# Designing a nanobody against a Bacillota SCP2 domain

The site considered here, on an SCP2 domain-containing protein from Bacillota, poses a problem of mixed chemistry. Its helices present hydrophobic side chains near lysines, an aspartate and a stretch of accessible backbone, so a binder must cover a nonpolar surface while accommodating groups that are costly to remove from water.

Target sequence: MTFQEYFQQVKDRFMGADISNVADPTRIQINITGEAAGTFYVEIKGGKLSIEPYDYHDRDVEITISDQNFWKIVEKKLDPVAAFTFGKLKAQGDLGKALELKKLLK

Starting nanobody, numbered sequentially rather than by an antibody scheme: QWQLVESGGGLVQAGGSLRLSCTASGFTSPIYAMGWYRQTAGNEREWVAFILDDGDTSYADSVKGRFTISRDNAKNTVYLQMNSLKPEDTAVYYCATLVSENNIGVAYWGQGTPVTVSS

This is the structural model for those sequences.
Amino acid sequence: MTFQEYFQQVKDRFMGADISNVADPTRIQINITGEAAGTFYVEIKGGKLSIEPYDYHDRDVEITISDQNFWKIVEKKLDPVAAFTFGKLKAQGDLGKALELKKLLK
Amino acid sequence: QWQLVESGGGLVQAGGSLRLSCTASGFTSPIYAMGWYRQTAGNEREWVAFILDDGDTSYADSVKGRFTISRDNAKNTVYLQMNSLKPEDTAVYYCATLVSENNIGVAYWGQGTPVTVSS
């Protein structure tokens, strides 16, 4: 699977998310490793969710995770905190903002 | 020096209950999450439950409805109430914390407390 195909599936899954309980602003850079390697940005700002395959310089936090493990998180087969604790997800920056990702997947 | 002190493990009959506790001390950075993992012989550690610093909780499907995680903020202590225990819940239970050190997320693990559920 290419990154473009992978990213579109991720974006389709997130675009229906309820952002009412997510801290505003929240800006997360997501680096996908593995076969579908690439980067994208998740932003909650001004009550709006934006998901773009760009590197935003002004991010709160950067996370790194494999394509397979991120998809397990999307499918609720792997909790984001558990992924981090097992060393499958790495975070640099404002960790509290990284944990906002969990709210988007409820 | 940081410490994670687990307690509450032991031997219990199927259908019984146990309450695990884990007290965190000596951490100089904020704790963002505390939780429990378990491991059976010959297997990888498995996630059980977490509680975040804002009180949000998560449970593995295998324990939903039977286990409850809670937190005493005054004591930096997390509890796992385990009800309706089954033999497959037999494992060593590990406490873990998620903290931020130098802008990098770091996990710390306890030594583990064994739980045995007899049939």

Initially, binder framework residues Y37, R45, W47 and W109 gather around target D79, A82, T85 and F86. CDR1 and CDR3 meet target L95, while CDR2 reaches target V81, K102, K103 and K106. Each mutant derives from the best design so far, the current lead. All structures and shifts in binding are computed, and none is measured.

1. Changing F to L at position 50, S to K at 58 and N to Q at 103 probably leaves the binder attached far less tightly, according to the prediction. Originally, binder F50 rests against target V81 and A82, S58 hydrogen-bonds to target K102, and N103 pairs with the backbone of target G93. The mutant cannot be placed reliably, and no single change can be blamed.

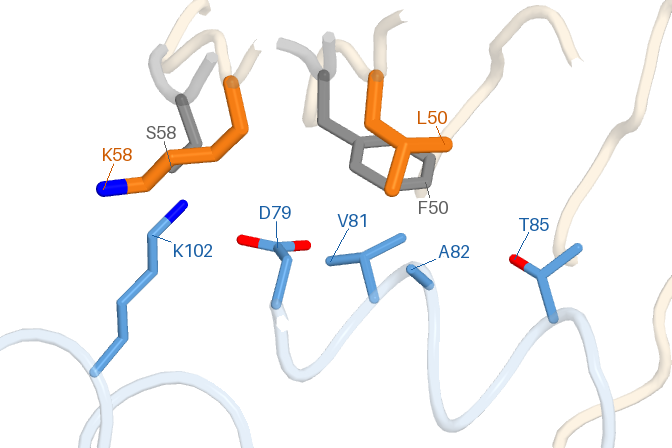
F to L at 50 and S to K at 58, with old side chains in gray, new ones in orange, and target D79, V81, A82, T85 and K102 in blue. Throughout, dashed lines are the polar contacts of just the one model drawn; only those that persist from model to model count as bonds in the text.

2. In this binder, Y to R at position 32, S to D at 58 and G to A at 105 are predicted to boost binding. In CDR1, R32 keeps target L95 but gives up G96 and L99. Binder D58 forms a salt bridge with target K102, despite lying near the like-charged target D79, while binder D56 loses its bridge to target K106. In CDR3, A105 retains a backbone hydrogen bond to target A91 and adds packing against L95. Charge pairing and added nonpolar contact may both contribute, and all three changes are carried forward.

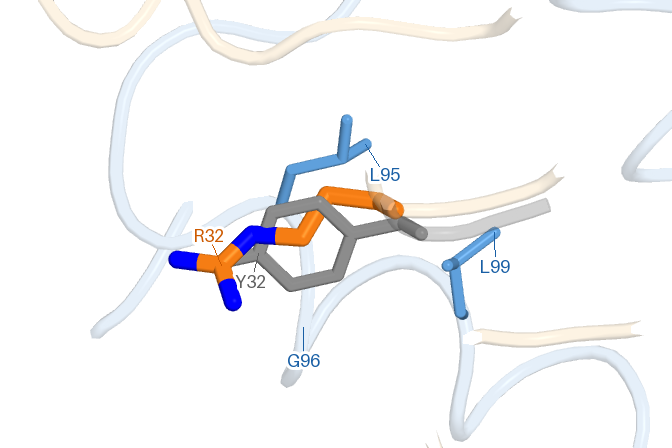
Y to R at 32, beside target L95, G96 and L99.

3. In terms of predicted binding, D to K at position 54 presumably makes the binder superior to the current lead. The CDR2 aspartate only grazes target K103, and the lysine has no stable partner, so the contacts do not explain the gain. K54 is kept.

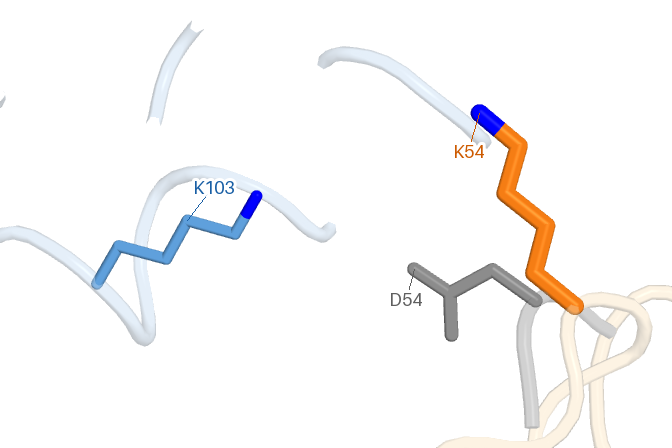
D to K at 54, with target K103.

4. Our model estimates that D to N at position 53, K to D at 54 and D to N at 58 greatly diminish binding. Neither residue at 53 steadily touches the target. Binder N58 still meets target K102 but cannot form the salt bridge, and binder Y37 loses target A82. New bridges, from binder D54 to target K103 and binder D56 to target K102 and K106, apparently fail to compensate.

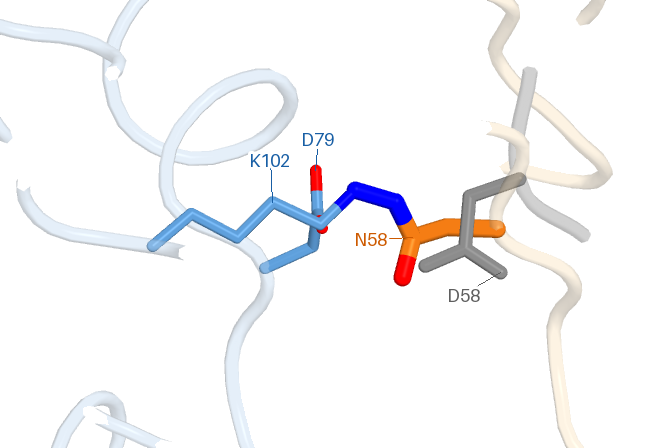
D to N at 58, with target D79 and K102.

5. F to A at position 50 probably leaves the binder holding the target far less tightly, as modelled. In the current lead, this CDR2 ring lies against target D79, V81 and K102. The mutant has no dependable bound structure, so the cause of the loss in this sequence context is unclear.

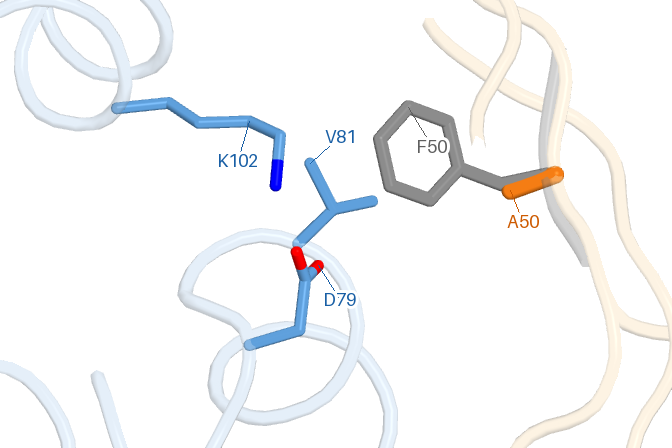
F to A at 50, with target D79, V81 and K102.

6. In this binder, D to I at position 58 is expected to reduce binding sharply. Isoleucine cannot reproduce the aspartate's salt bridge to target K102. That is a plausible cause, although the mutant's own contacts remain unresolved.

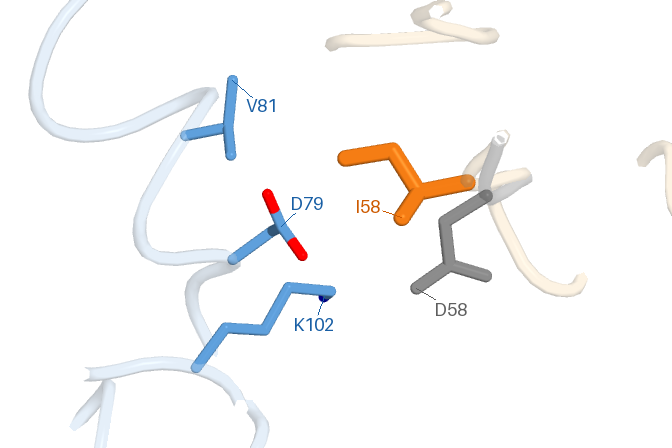
D to I at 58, with target D79, V81 and K102.

7. For computed binding, A to S at position 107 presumably puts the binder ahead of the current lead. This CDR3 residue continues to sit against target T85 and now also hydrogen-bonds to its backbone. The hydroxyl seems to add a polar interaction with little extra bulk, and S107 is retained.

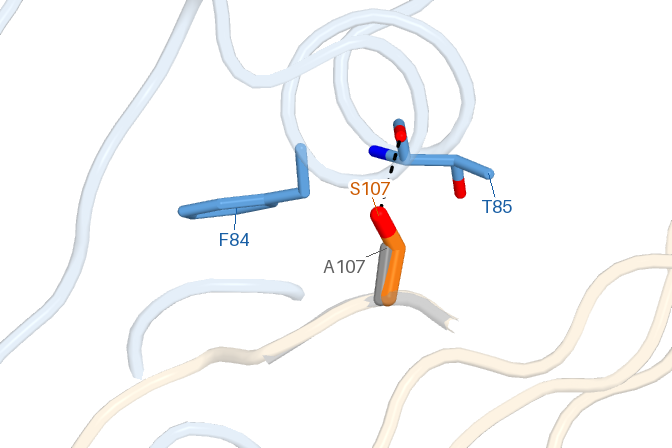
A to S at 107, beside target F84 and T85.

8. Our model estimates that D to R at position 53, L to I at 98 and N to G at 103 weaken binding severely. Beforehand, binder D53 has no lasting contact, L98 nestles against target F84 and L95, and N103 meets target G93. Isoleucine's branching might fit that hydrophobic patch poorly, but no trustworthy complex emerges and the changes cannot be separated.

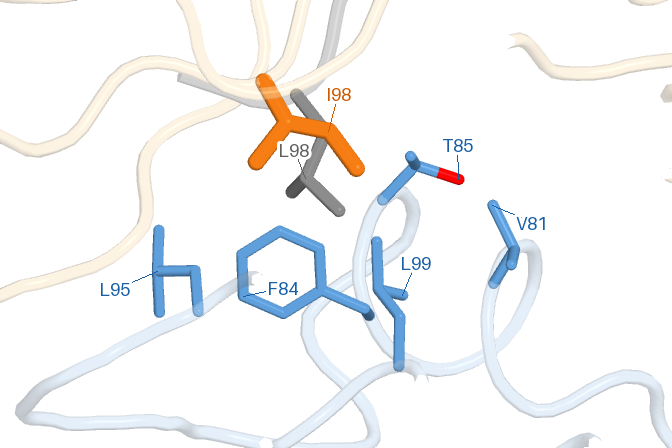
L to I at 98, among target V81, F84, T85, L95 and L99.

9. Together, A to V at position 96, V to I at 99 and N to G at 103 probably leave predicted binding much looser. Within CDR3, V96 makes fuller contact with target T85, while I99, like the valine before it, only brushes target L95. Binder G103 keeps the backbone bond to target G93 but loses the packing there. Elsewhere, binder A105 gains target F84 and binder F50 loses target K102. Glycine may make the loop too flexible, though its effect is not isolated.

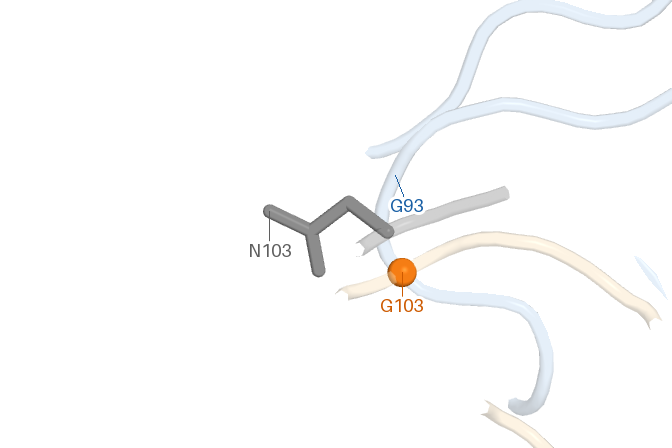
N to G at 103, with target G93.

10. In this binder, K to D at position 54 is predicted to reduce binding greatly. A lysine without a steady partner gives way to an aspartate that scarcely reaches target K103. The result agrees with mutant 3, and again direct contacts offer no explanation.

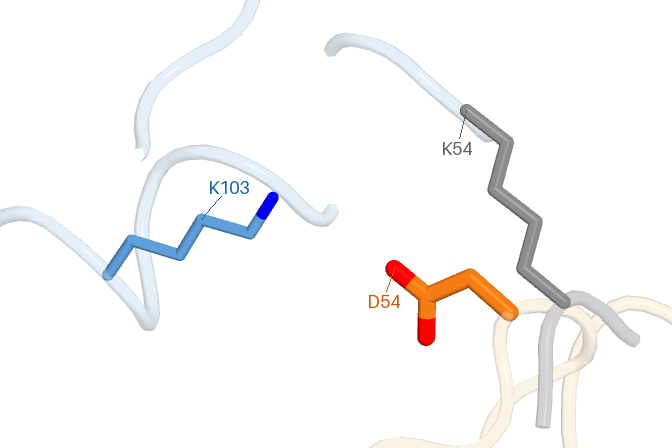
K to D at 54, with target K103.

11. In terms of modelled binding, L to W at position 98, N to Q at 103 and S to L at 107 presumably make the binder far inferior to the current lead. All three enlarge CDR3 residues that already fit against target F84, L95, G93 or T85, and leucine lacks the hydroxyl that bonds to T85. Crowding is plausible, but there is no reliable structure to confirm it.

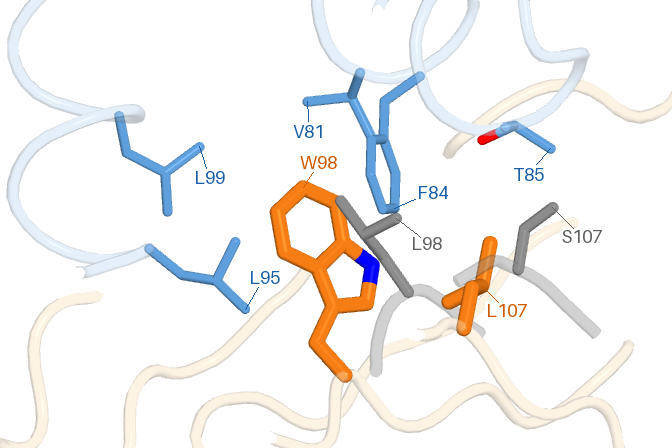
L to W at 98 and S to L at 107, with target V81, F84, T85, L95 and L99.

12. Our model estimates that N to D at position 103 leaves binding about the same. Both residues lie against target G93 and bond to it backbone to backbone, which suggests that shape matters more here than charge. The current lead keeps N103.

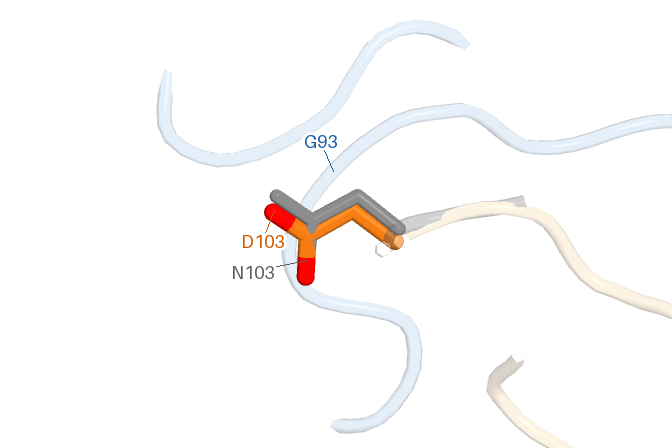
N to D at 103, with target G93.

13. Applied to the current lead, F to A at position 50 probably tightens binding, by the computed estimate. Alanine keeps target V81 while giving up D79 and K102. Binder A33 now also reaches V81, binder A105 gains target F84, and binder D58 loses its packing on K102 but keeps the salt bridge. Removing the ring may let the binder settle differently. Only S107 distinguishes this sequence from mutant 5, so its hydrogen bond may supply the anchoring that makes this possible. A50 is adopted.

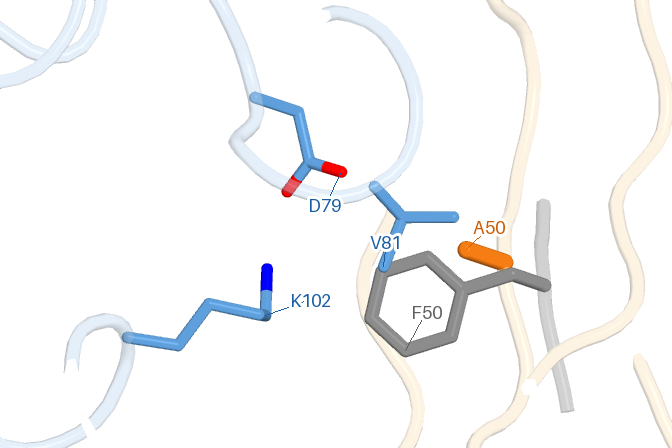
F to A at 50, with target D79, V81 and K102.

14. In this binder, R to L at position 32 is expected to reduce binding. Leucine still touches target L95, but binder L98 and S100 both lose their contact with it. A seemingly good hydrophobic match thus appears to disturb the packing of CDR3.

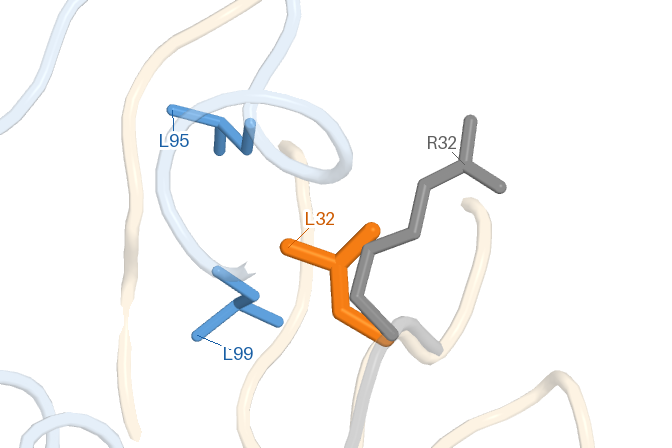
R to L at 32, beside target L95 and L99.

15. For predicted binding, S to L at position 107 presumably puts the binder far behind the current lead. The mutant's position on the target is uncertain. Leucine cannot make serine's hydrogen bond to target T85, but neither could the original alanine, so excess bulk is also a likely factor.

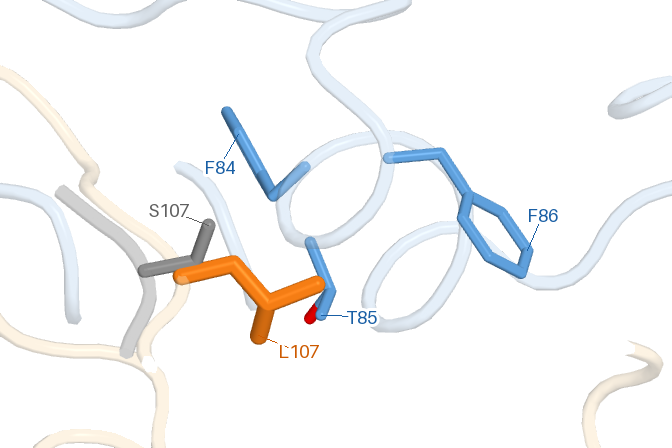
S to L at 107, with target F84, T85 and F86.

16. Our model estimates that A to G at position 105 greatly diminishes binding. The backbone bond to target A91 survives, but packing against target F84 and L95 disappears. This isolates the value of one methyl group, which probably fills hydrophobic space and may also stiffen the loop.

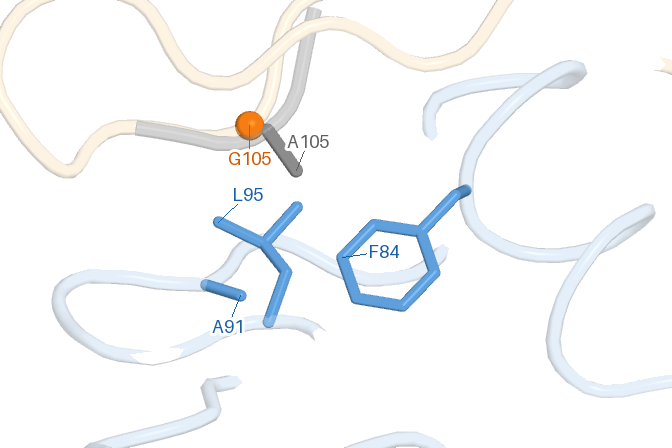
A to G at 105, with target F84, A91 and L95.

17. S to H at position 107 probably leaves the modelled binding much weaker. Serine fits against target T85 and bonds to its backbone, whereas histidine yields no credible bound arrangement. Since histidine can also form hydrogen bonds, size or geometry is the likelier obstacle.

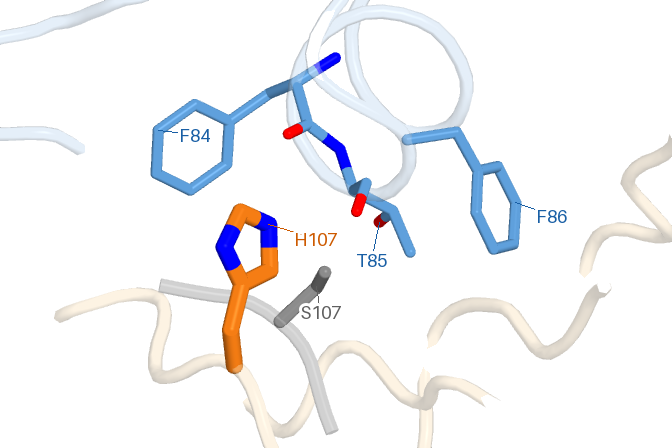
S to H at 107, with target F84, T85 and F86.

18. In this binder, D to F at position 58 lowers predicted binding. The ring rests on target K102 and removes the like-charge pairing with target D79, but forfeits the salt bridge. Attraction to the lysine appears to be worth more than both benefits.

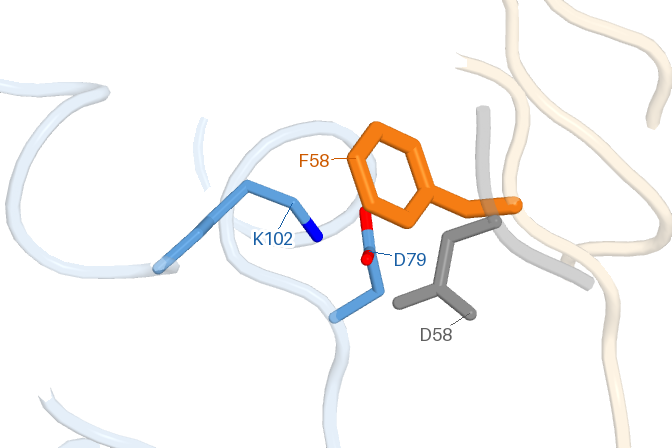
D to F at 58, with target D79 and K102.

19. In terms of computed binding, L to F at position 52 presumably makes the binder far inferior to the current lead. This CDR2 leucine only skims target V81 and L99. Light contact need not mean there is room for a ring, although the mutant's placement is too uncertain to show a clash.

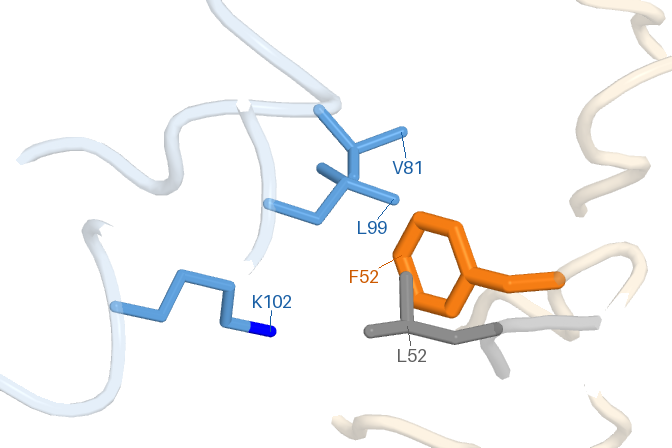
L to F at 52, with target V81, L99 and K102.

The best design overall is mutant 13: QWQLVESGGGLVQAGGSLRLSCTASGFTSPIRAMGWYRQTAGNEREWVAAILDKGDTDYADSVKGRFTISRDNAKNTVYLQMNSLKPEDTAVYYCATLVSENNIAVSYWGQGTPVTVSS

It carries Y to R at position 32, F to A at 50, D to K at 54, S to D at 58, G to A at 105 and A to S at 107. It is predicted to bind far better than the starting nanobody, through a confidently modelled interface.

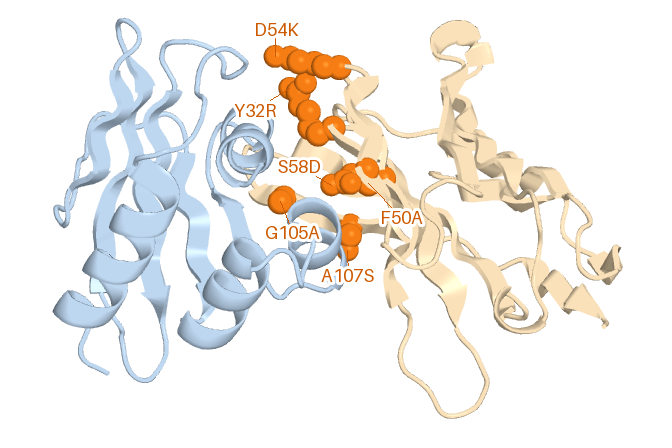
The final complex, with the target in pale blue, the binder in pale orange and side chains that differ from the start as orange spheres.

The predictions favor a binder that covers the target's helices with closely fitted side chains. Framework Y37, R45, W47 and W109, none of them varied here, hold the region around target A82, T85 and F86. Binder L98 and A105 supply nonpolar packing on target F84 and L95, with R32 and S100 also meeting L95. Backbone bonds tie CDR3 to target A91 and G93, and either asparagine or aspartate serves at binder position 103. The preferred polar groups are a small hydroxyl at 107 for the backbone of target T85 and a carboxylate at 58 for target K102. Lysine is favored over aspartate at 54 without an evident contact, and alanine over phenylalanine at 50 only once S107 is present.

The predictions argue against bulky residues at binder position 107, phenylalanine at 52, leucine at 32, glycine at 105 and loss of the negative charge at 58. They also caution that extra salt bridges need not help, and that a change can reverse its effect when another part of the interface changes.